Biochemist: The target is a SnoaL-like domain-containing protein from Actinomycetes, with this sequence: MSGPRRTARDLVTEALRLLLAKDMAGFAGLWAADGILEFPFAPADYPQRLVGRDAIADYLRDYPDHLDVRAITAQTVHDTTDPEVVIVEFEVAGEAVRTGRPYQVRYIAVVTAREGEIVHYRDYWSPLAAAEALGGLDELTASFAGGEPNA

The starting minibinder is: SNFDAEAVYEALKLLSEENLEKLENAVETLTENWDAAESPEEQEEVREQALDTFRYLLPSLSEEELEQMADAFAQDQEAFREELRGLIERARQ

Predicted starting complex, target first:
């Protein structure tokens, strides 16, 4: 066995680097094949839960076409008593591509890693802030409607 | 190569302690991204990330002043961080 496996802290740090670089295939590749991405504060018509790396990759592929993340203006990773789980607080700045409006939003992610891969990522963000940038709640959900869970 | 230290200092005086801490953290992340870059093209992407970061965190600076900051960061990350740290300490007084 060569070097140590990536920790949850390693994976979230890499995820934010890949997001900023717009390497969405690399970002999706951080999940386990059966990994989960959830959006607990998303509006009802927005995807709630994506199951499997393929569904996550489909969701992420077109993300930069809607939200141009240009800076990560804050980033703090909190260890928890479970070594598989971290909580990251971060703030992104950029713009919504369709509207040109500023997009500056804080996130919390609760991330569980196993065997060097993300198995569960809960992505908490303000639907009000996102809707304002994208031109309304209907526009927010329409922009990201393609993230269907695997059946 | 060098940036306008007095302009940056004046901009830093406008920031809250929270935003000064954000700037310090952002430069550490940018340095890590620079170290991860594997080509001149990727290094230029990180310089653009730095430019955008400074634009968002120091909105009072002109585009020319922001470009000079990003170039100084790209030229020597350690020297840039040390000089910025000194300006931030000065602004906190």
């Amino acid at each position: 066995m060569s070097g140590p496996r990536r920790t949850a802290r390693d994976l979230v740090t890499e995820a934010l680097r890949l997001l900023l670089a717009k390497d969405m295939a690399g970002f999706a590749g951080l999940w386990a094949a059966d990994g989960i991405l959830e959006f607990p504060f998303a509006p009802a018509d927005y995807p709630q839960r994506l199951v499997g790396r393929d569904a996550i990759a489909d969701y992420l592929r077109d993300y930069p076409d809607h939200l141009d993340v240009r800076a990560i203006t804050a980033q703090t990773v909190h260890d928890t008593t479970d070594p598989e789980v971290v909580i990251v607080e971060f703030e992104v700045a950029g713009e919504a591509v369709r509207t040109g409006r500023p997009y500056q939003v804080r996130y919390i992610a609760v991330v569980t890693a196993r065997e060097g891969e993300i198995v569960h990522y809960r992505d908490y963000w303000s639907p009000l802030a996102a809707a304002e940038a994208l031109g309304g709640l209907d526009e927010l959900t329409a922009s990201f409607a393609g993230g269907e869970p695997n059946a | 190569s060098n940036f306008d230290a007095e302009a940056v200092y004046e901009a830093l005086k406008l920031l809250s302690e929270e935003n000064l801490e954000k700037l310090e953290n952002a430069v550490e992340t940018l340095t890590e991204n620079w170290d991860a870059a594997e080509s001149p093209e990727e290094q230029e992407e990180v310089r653009e990330q730095a430019l955008d970061t400074f634009r968002y965190l120091l909105p009072s600076l002109s585009e020319e002043e922001l470009e000079q900051m990003a170039d100084a960061f790209a030229q020597d990350q350690e020297a840039f961080r040390e000089e910025l740290r000194g300006l931030i300490e000065r602004a906190r007084q």

Structural biologist: All structures and outcomes here come from comparing computed predictions, not from measurements.

Biochemist: What does K22L/N25Y/Q49W/D52W do to the binder?

Structural biologist: It is predicted to be very damaging. In the starting design, binder K22 forms a salt bridge with target E91, while binder Q49 and D52 rest against target L20 and R70. The mutant has no reliable binding mode. Lost charges and added bulk could both matter, but their effects can't be separated.

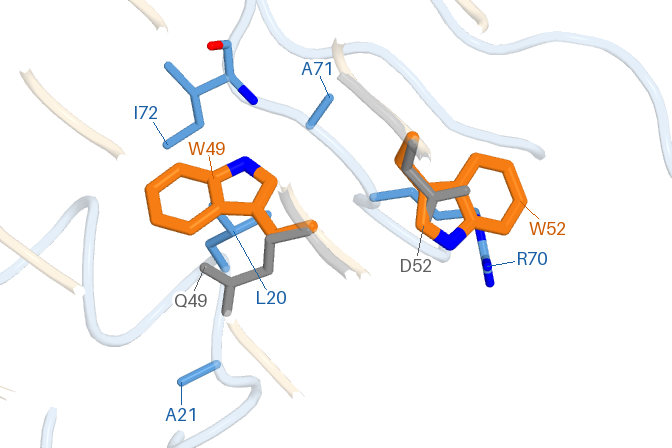
Q49W/D52W is overlaid on the baseline pose near target L20, A21 and R70, with old side chains gray, new ones orange and target residues blue. Here and below, any dashes link polar atoms that lie close in one sampled model; some don't hold up in repeat predictions, and the text doesn't count them.

Biochemist: How about N33D alone?

Structural biologist: That mutant is predicted to bind much more weakly. Binder N33 lies against target R17, so aspartate might seem a natural partner, yet no convincing complex emerges. The contacts don't explain why.

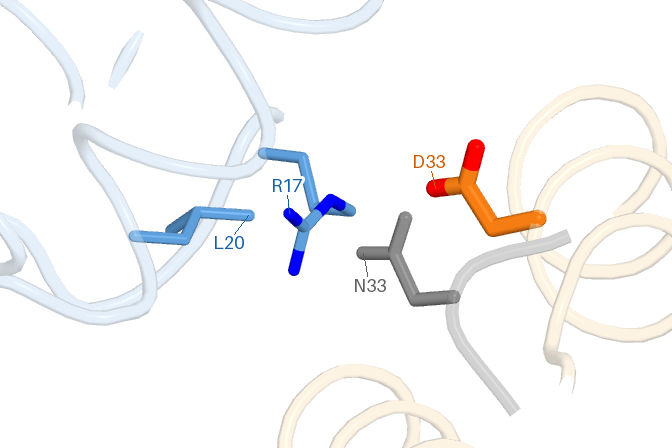
N33D is shown with target R17 and L20.

Biochemist: And L57Q, in the third helix?

Structural biologist: The prediction is strongly damaging. Binder L57 leans on target T73, and with glutamine the binder's placement becomes uncertain. A polar amide may be a poor replacement for that nonpolar contact.

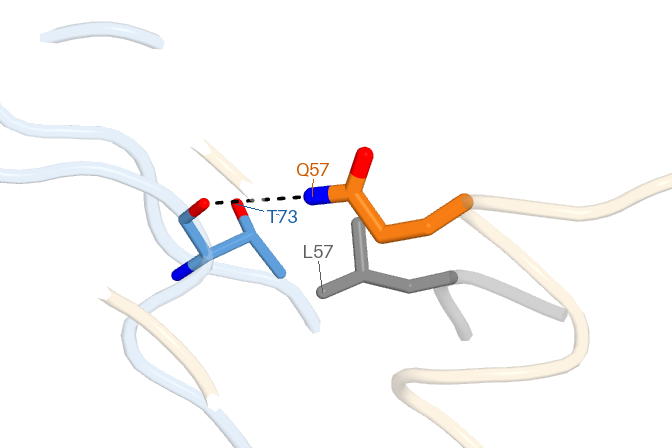
L57Q appears beside target T73.

Biochemist: What happens with A26K/N33M/D52L/Y56L?

Structural biologist: Predicted binding is far weaker. Binder Y56 normally covers target A93 and G94 and hydrogen-bonds to the G94 backbone. Binder A26 grazes target I72, and binder N33 and D52 meet target R17 and R70. With all of them changed and no dependable pose, no single substitution can take the blame.

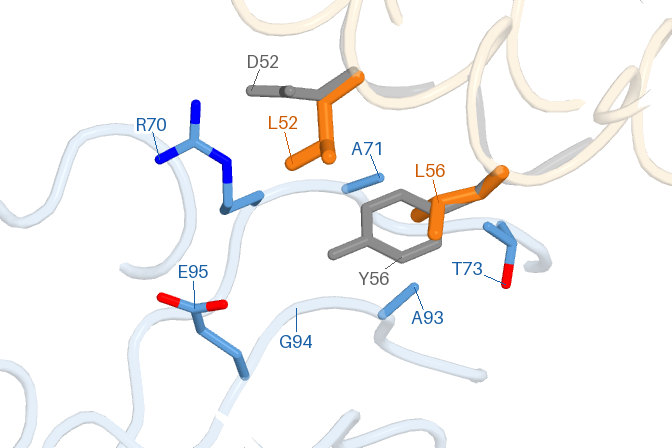
D52L/Y56L is overlaid on the baseline pose near target R70, A93 and G94.

Biochemist: What does E18Y do?

Structural biologist: It is predicted to be highly damaging, so the starting design remains the baseline. Binder E18 makes a salt bridge with target R106, which neutral tyrosine cannot reproduce. That loss may be why the mutant finds no clear position on the target.

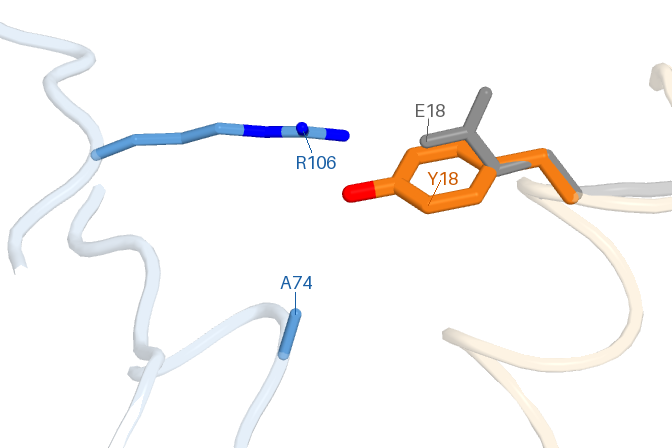
E18Y is overlaid on the baseline pose beside target A74 and R106.

Biochemist: How does T29S fare, in the second helix?

Structural biologist: It is predicted to be advantageous and becomes the baseline. Binder T29 only brushes Q75, on a target strand, whereas serine hydrogen-bonds to it. Removing the methyl group may let the hydroxyl turn toward that partner.

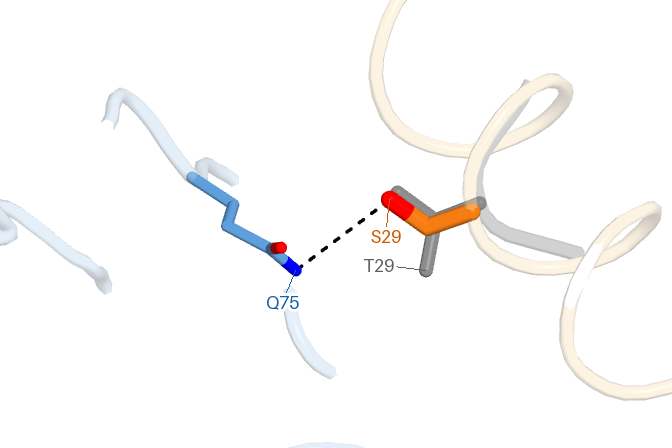
T29S is shown with target Q75.

Biochemist: And S29I, at the same position?

Structural biologist: This mutant is predicted to bind more tightly still, and I29 is carried forward. Isoleucine trades the hydrogen bond for packing against target I72, A74 and Q75. The binder also shifts: its N25 moves a hydrogen bond from the backbone of target Q75 to that of T73, its K22 reaches target T73, and its Q49 meets target A21. I infer that covering this partly nonpolar strand is worth more than serine's polar link, though the shift may contribute.

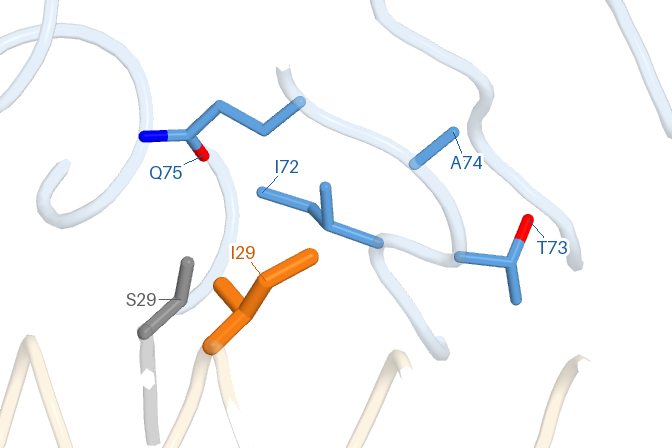
S29I appears with target I72, T73, A74 and Q75.

Biochemist: What about N25F, one helical turn away?

Structural biologist: It is predicted to be severely damaging. Phenylalanine spreads over target I72 through Q75, but it cannot keep asparagine's hydrogen bond to the target T73 backbone, and binder I29 loses touch with target A74. The added packing apparently doesn't repay losing that bond and disturbing a neighbor.

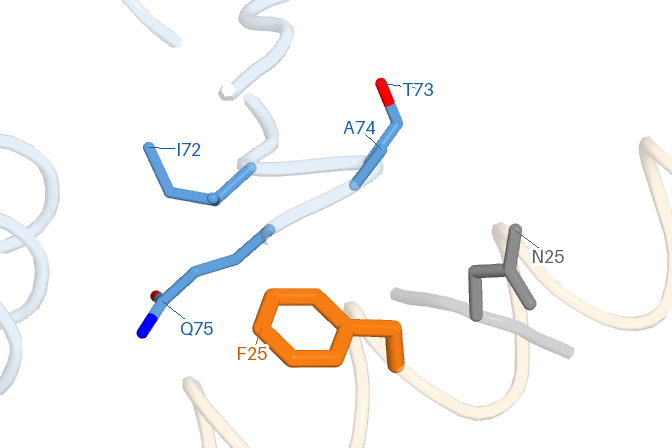
N25F is shown with target I72, T73, A74 and Q75.

Biochemist: How does N25S/I29T/N33Q/D52M compare with the baseline?

Structural biologist: Much weaker binding is predicted. Binder N25 is shortened where it reaches the target backbone, I29 becomes smaller and more polar, and N33 lengthens beside target R17. Binder D52 also loses the charge that now pairs with target R70. Without a trustworthy pose, I can't rank those causes.

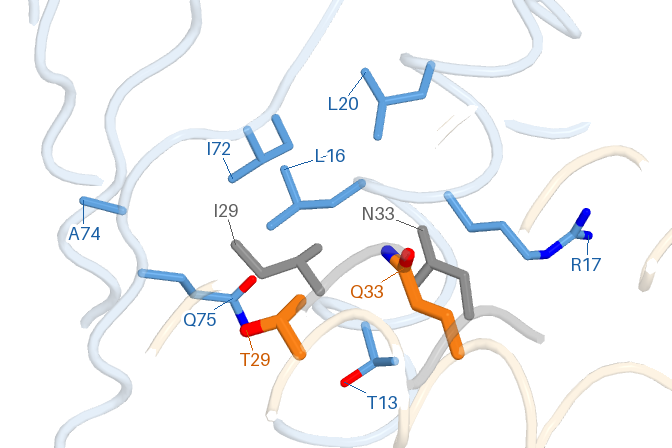
I29T/N33Q appears near target R17, L20, I72 and Q75.

Biochemist: And N25I/A26G/I29V/E42D?

Structural biologist: That combination is predicted to be very damaging. Isoleucine lacks the amide that links binder N25 to target T73, valine trims the packing at binder position 29, and glycine tends to loosen helices. Binder E42 only skims target R17. These are possibilities, since the mutant's placement is unresolved.

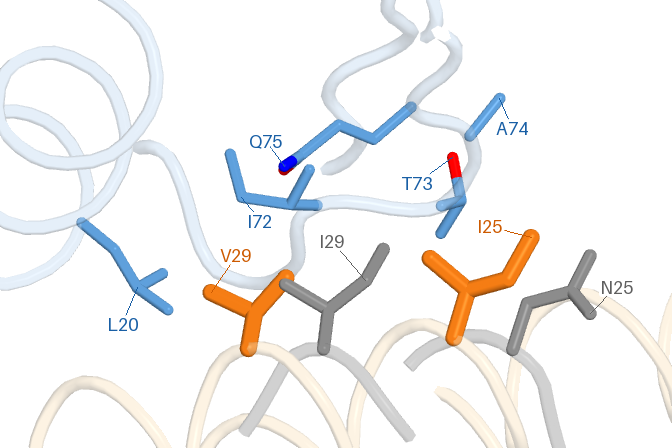
N25I/I29V is shown with target L20 and I72 through Q75.

Biochemist: What is the effect of Y56H?

Structural biologist: Predicted binding falls sharply. Histidine still lies against target R70, A93 and G94, but tyrosine's hydrogen bond to the G94 backbone disappears. A ring alone seems insufficient, so tyrosine's reach, hydroxyl or larger surface probably matters.

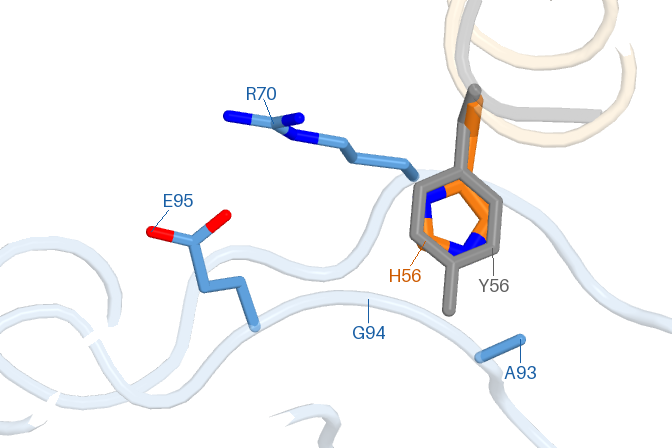
Y56H appears with target R70, A93, G94 and E95.

Biochemist: And Y56N?

Structural biologist: It too is predicted to bind far more weakly. Asparagine can hydrogen-bond, but it is short and has no ring to lay across target R70, A93 and G94. No credible pose remains, which fits a need for tyrosine's size and shape.

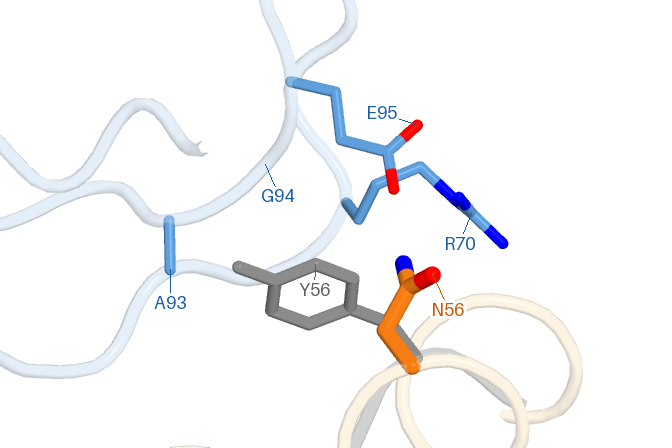
Y56N is overlaid on the baseline pose near target R70, A93 and G94.

Biochemist: What does D52P do?

Structural biologist: The substitution is predicted to be highly damaging. Binder D52 both touches target R70 and forms a salt bridge with it, while proline hardly reaches it. Binder Y56 also loses its hydrogen bond to target G94. Proline lacks the backbone NH that a helix uses, so it may distort the third helix besides removing the charge.

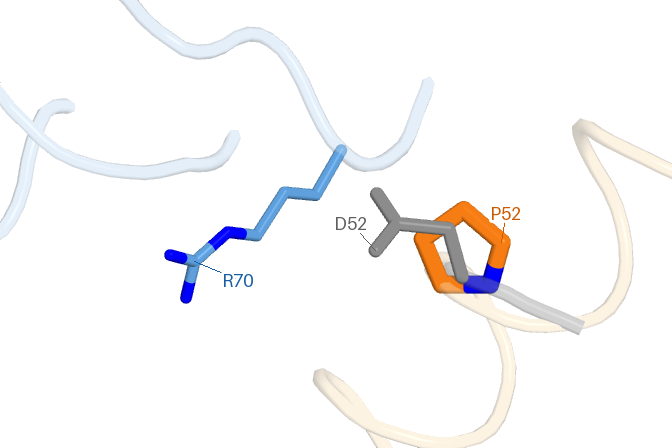
D52P is shown beside target R70.

Biochemist: How about K22D/I29K/Q49A/R55H?

Structural biologist: It is expected to bind much more weakly. R55H might ease repulsion from target R70, but the other substitutions reverse a charge beside target T73, put lysine by target I72 and A74, and shorten the side chain meeting target L20 and A21. No reliable complex is available to show which matters most.

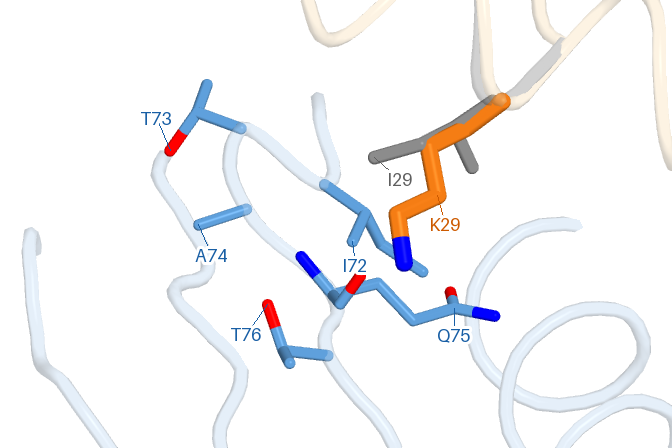
I29K is overlaid on the baseline pose near target I72 through T76.

Biochemist: What happens with T53E?

Structural biologist: It is predicted to be severely damaging, leaving the S29I mutant as the baseline. Binder T53 hydrogen-bonds to the backbone of target R70 and nestles against target A71. Glutamate is longer, charged and has no hydroxyl to donate a hydrogen bond. It probably fits poorly here, though its pose is uncertain.

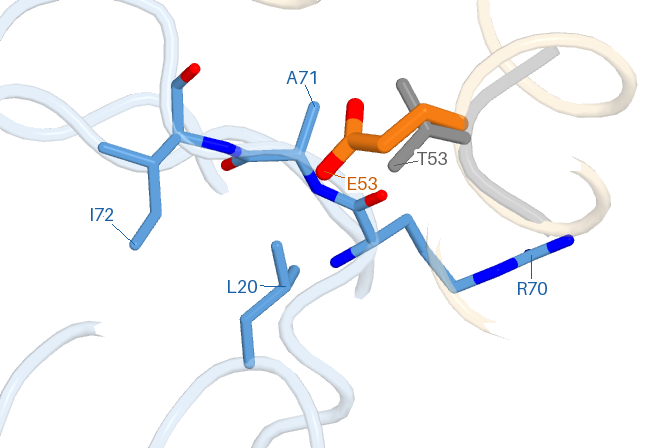
T53E is overlaid on the baseline pose near target L20, R70, A71 and I72.

Biochemist: And N33F?

Structural biologist: This mutant is predicted to bind far more tightly and becomes the baseline. Where asparagine meets only target R17, phenylalanine contacts T13, L16, R17 and L20 on the target's helix and I72 on its strand. Binder E32 also gains a hydrogen bond to target Q75, although binder E42 comes near the like-charged target E14. The ring seems to fill a largely hydrophobic patch, which would also explain why aspartate fares badly. Methionine and glutamine appear here only alongside other substitutions, so their own effects are unknown.

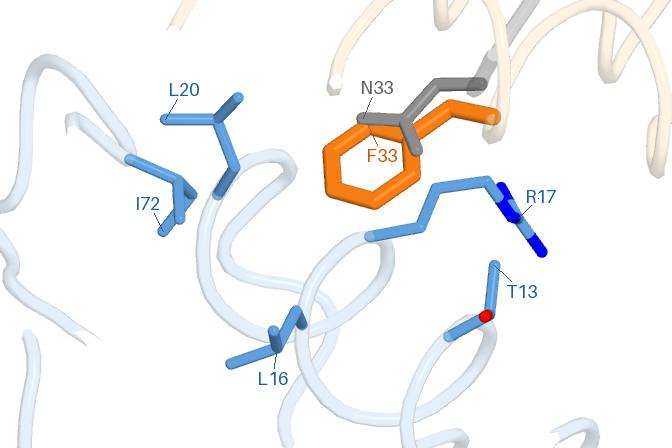
N33F is shown with target T13, L16, R17, L20 and I72.

Biochemist: What about K22R/L57F/Q68E/R81K?

Structural biologist: It is predicted to be advantageous, and all four substitutions are kept. Binder K22 touches target T73 and hydrogen-bonds to target Q104 in the baseline. Arginine rests against both and forms a salt bridge with target E91, despite approaching the positive target R106. Binder L57 by now only grazes target A71, whereas phenylalanine lies against A71 and T73. Binder I29 also gains contact with target T73. Binder positions 68 and 81 make no lasting target contact before or after, so K22R and L57F are the likelier contributors, but neither is tested alone.

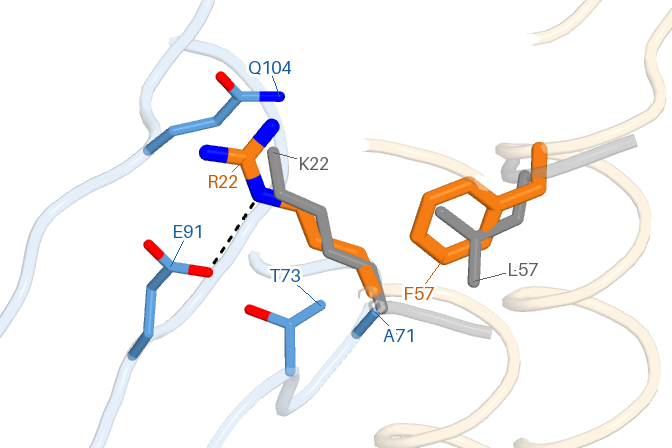
K22R/L57F appears with target A71, T73, E91 and Q104.

Biochemist: Which design is best overall?

Structural biologist: That last one, which carries K22R/T29I/N33F/L57F/Q68E/R81K relative to the start. It is predicted to bind much more tightly than the starting design, with a confidently modelled interface.

Its sequence is: SNFDAEAVYEALKLLSEENLERLENAVEILTEFWDAAESPEEQEEVREQALDTFRYFLPSLSEEELEEMADAFAQDQEAFKEELRGLIERARQ

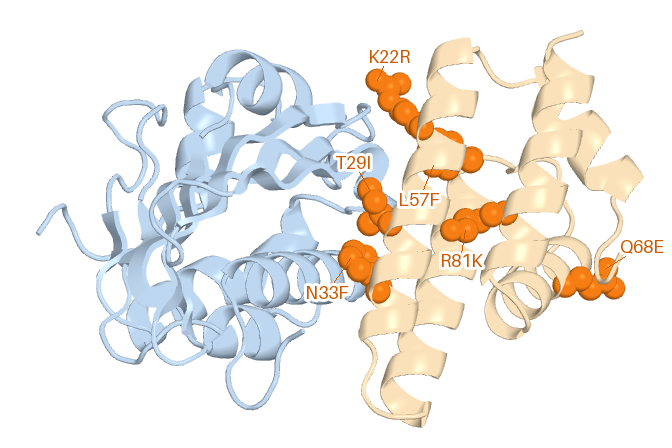
The whole final complex is shown with the target pale blue, the binder pale orange and side chains that differ from the start as orange spheres.

Biochemist: So what does this target want from a binder?

Structural biologist: The predictions favor hydrophobic packing from the binder's second helix: phenylalanine at 33 between the target's helix and I72, and isoleucine at 29 along target I72 through Q75. Around these, they favor compact polar side chains, with binder N25 and T53 hydrogen-bonding to the target backbone and binder D52 pairing with target R70. Binder position 56 prefers tyrosine to histidine or asparagine, although its hydrogen bond to target G94 is absent from the final model, so its packing may matter as much. Binder R22 near target E91 and F57 over target A71 and T73 are supported only as part of a group. Binder Q49 against target L20 and A21, and a salt bridge from binder E45 to target R17, round out the interface.

The predictions disfavor proline at binder position 52, acids at 33 or 53, glutamine at 57 and, at least in the starting pose, tyrosine in place of E18. They also argue against adding bulk indiscriminately: phenylalanine is favored at 33, where it finds a nonpolar patch, but disfavored at 25, where it displaces a hydrogen bond to the target backbone.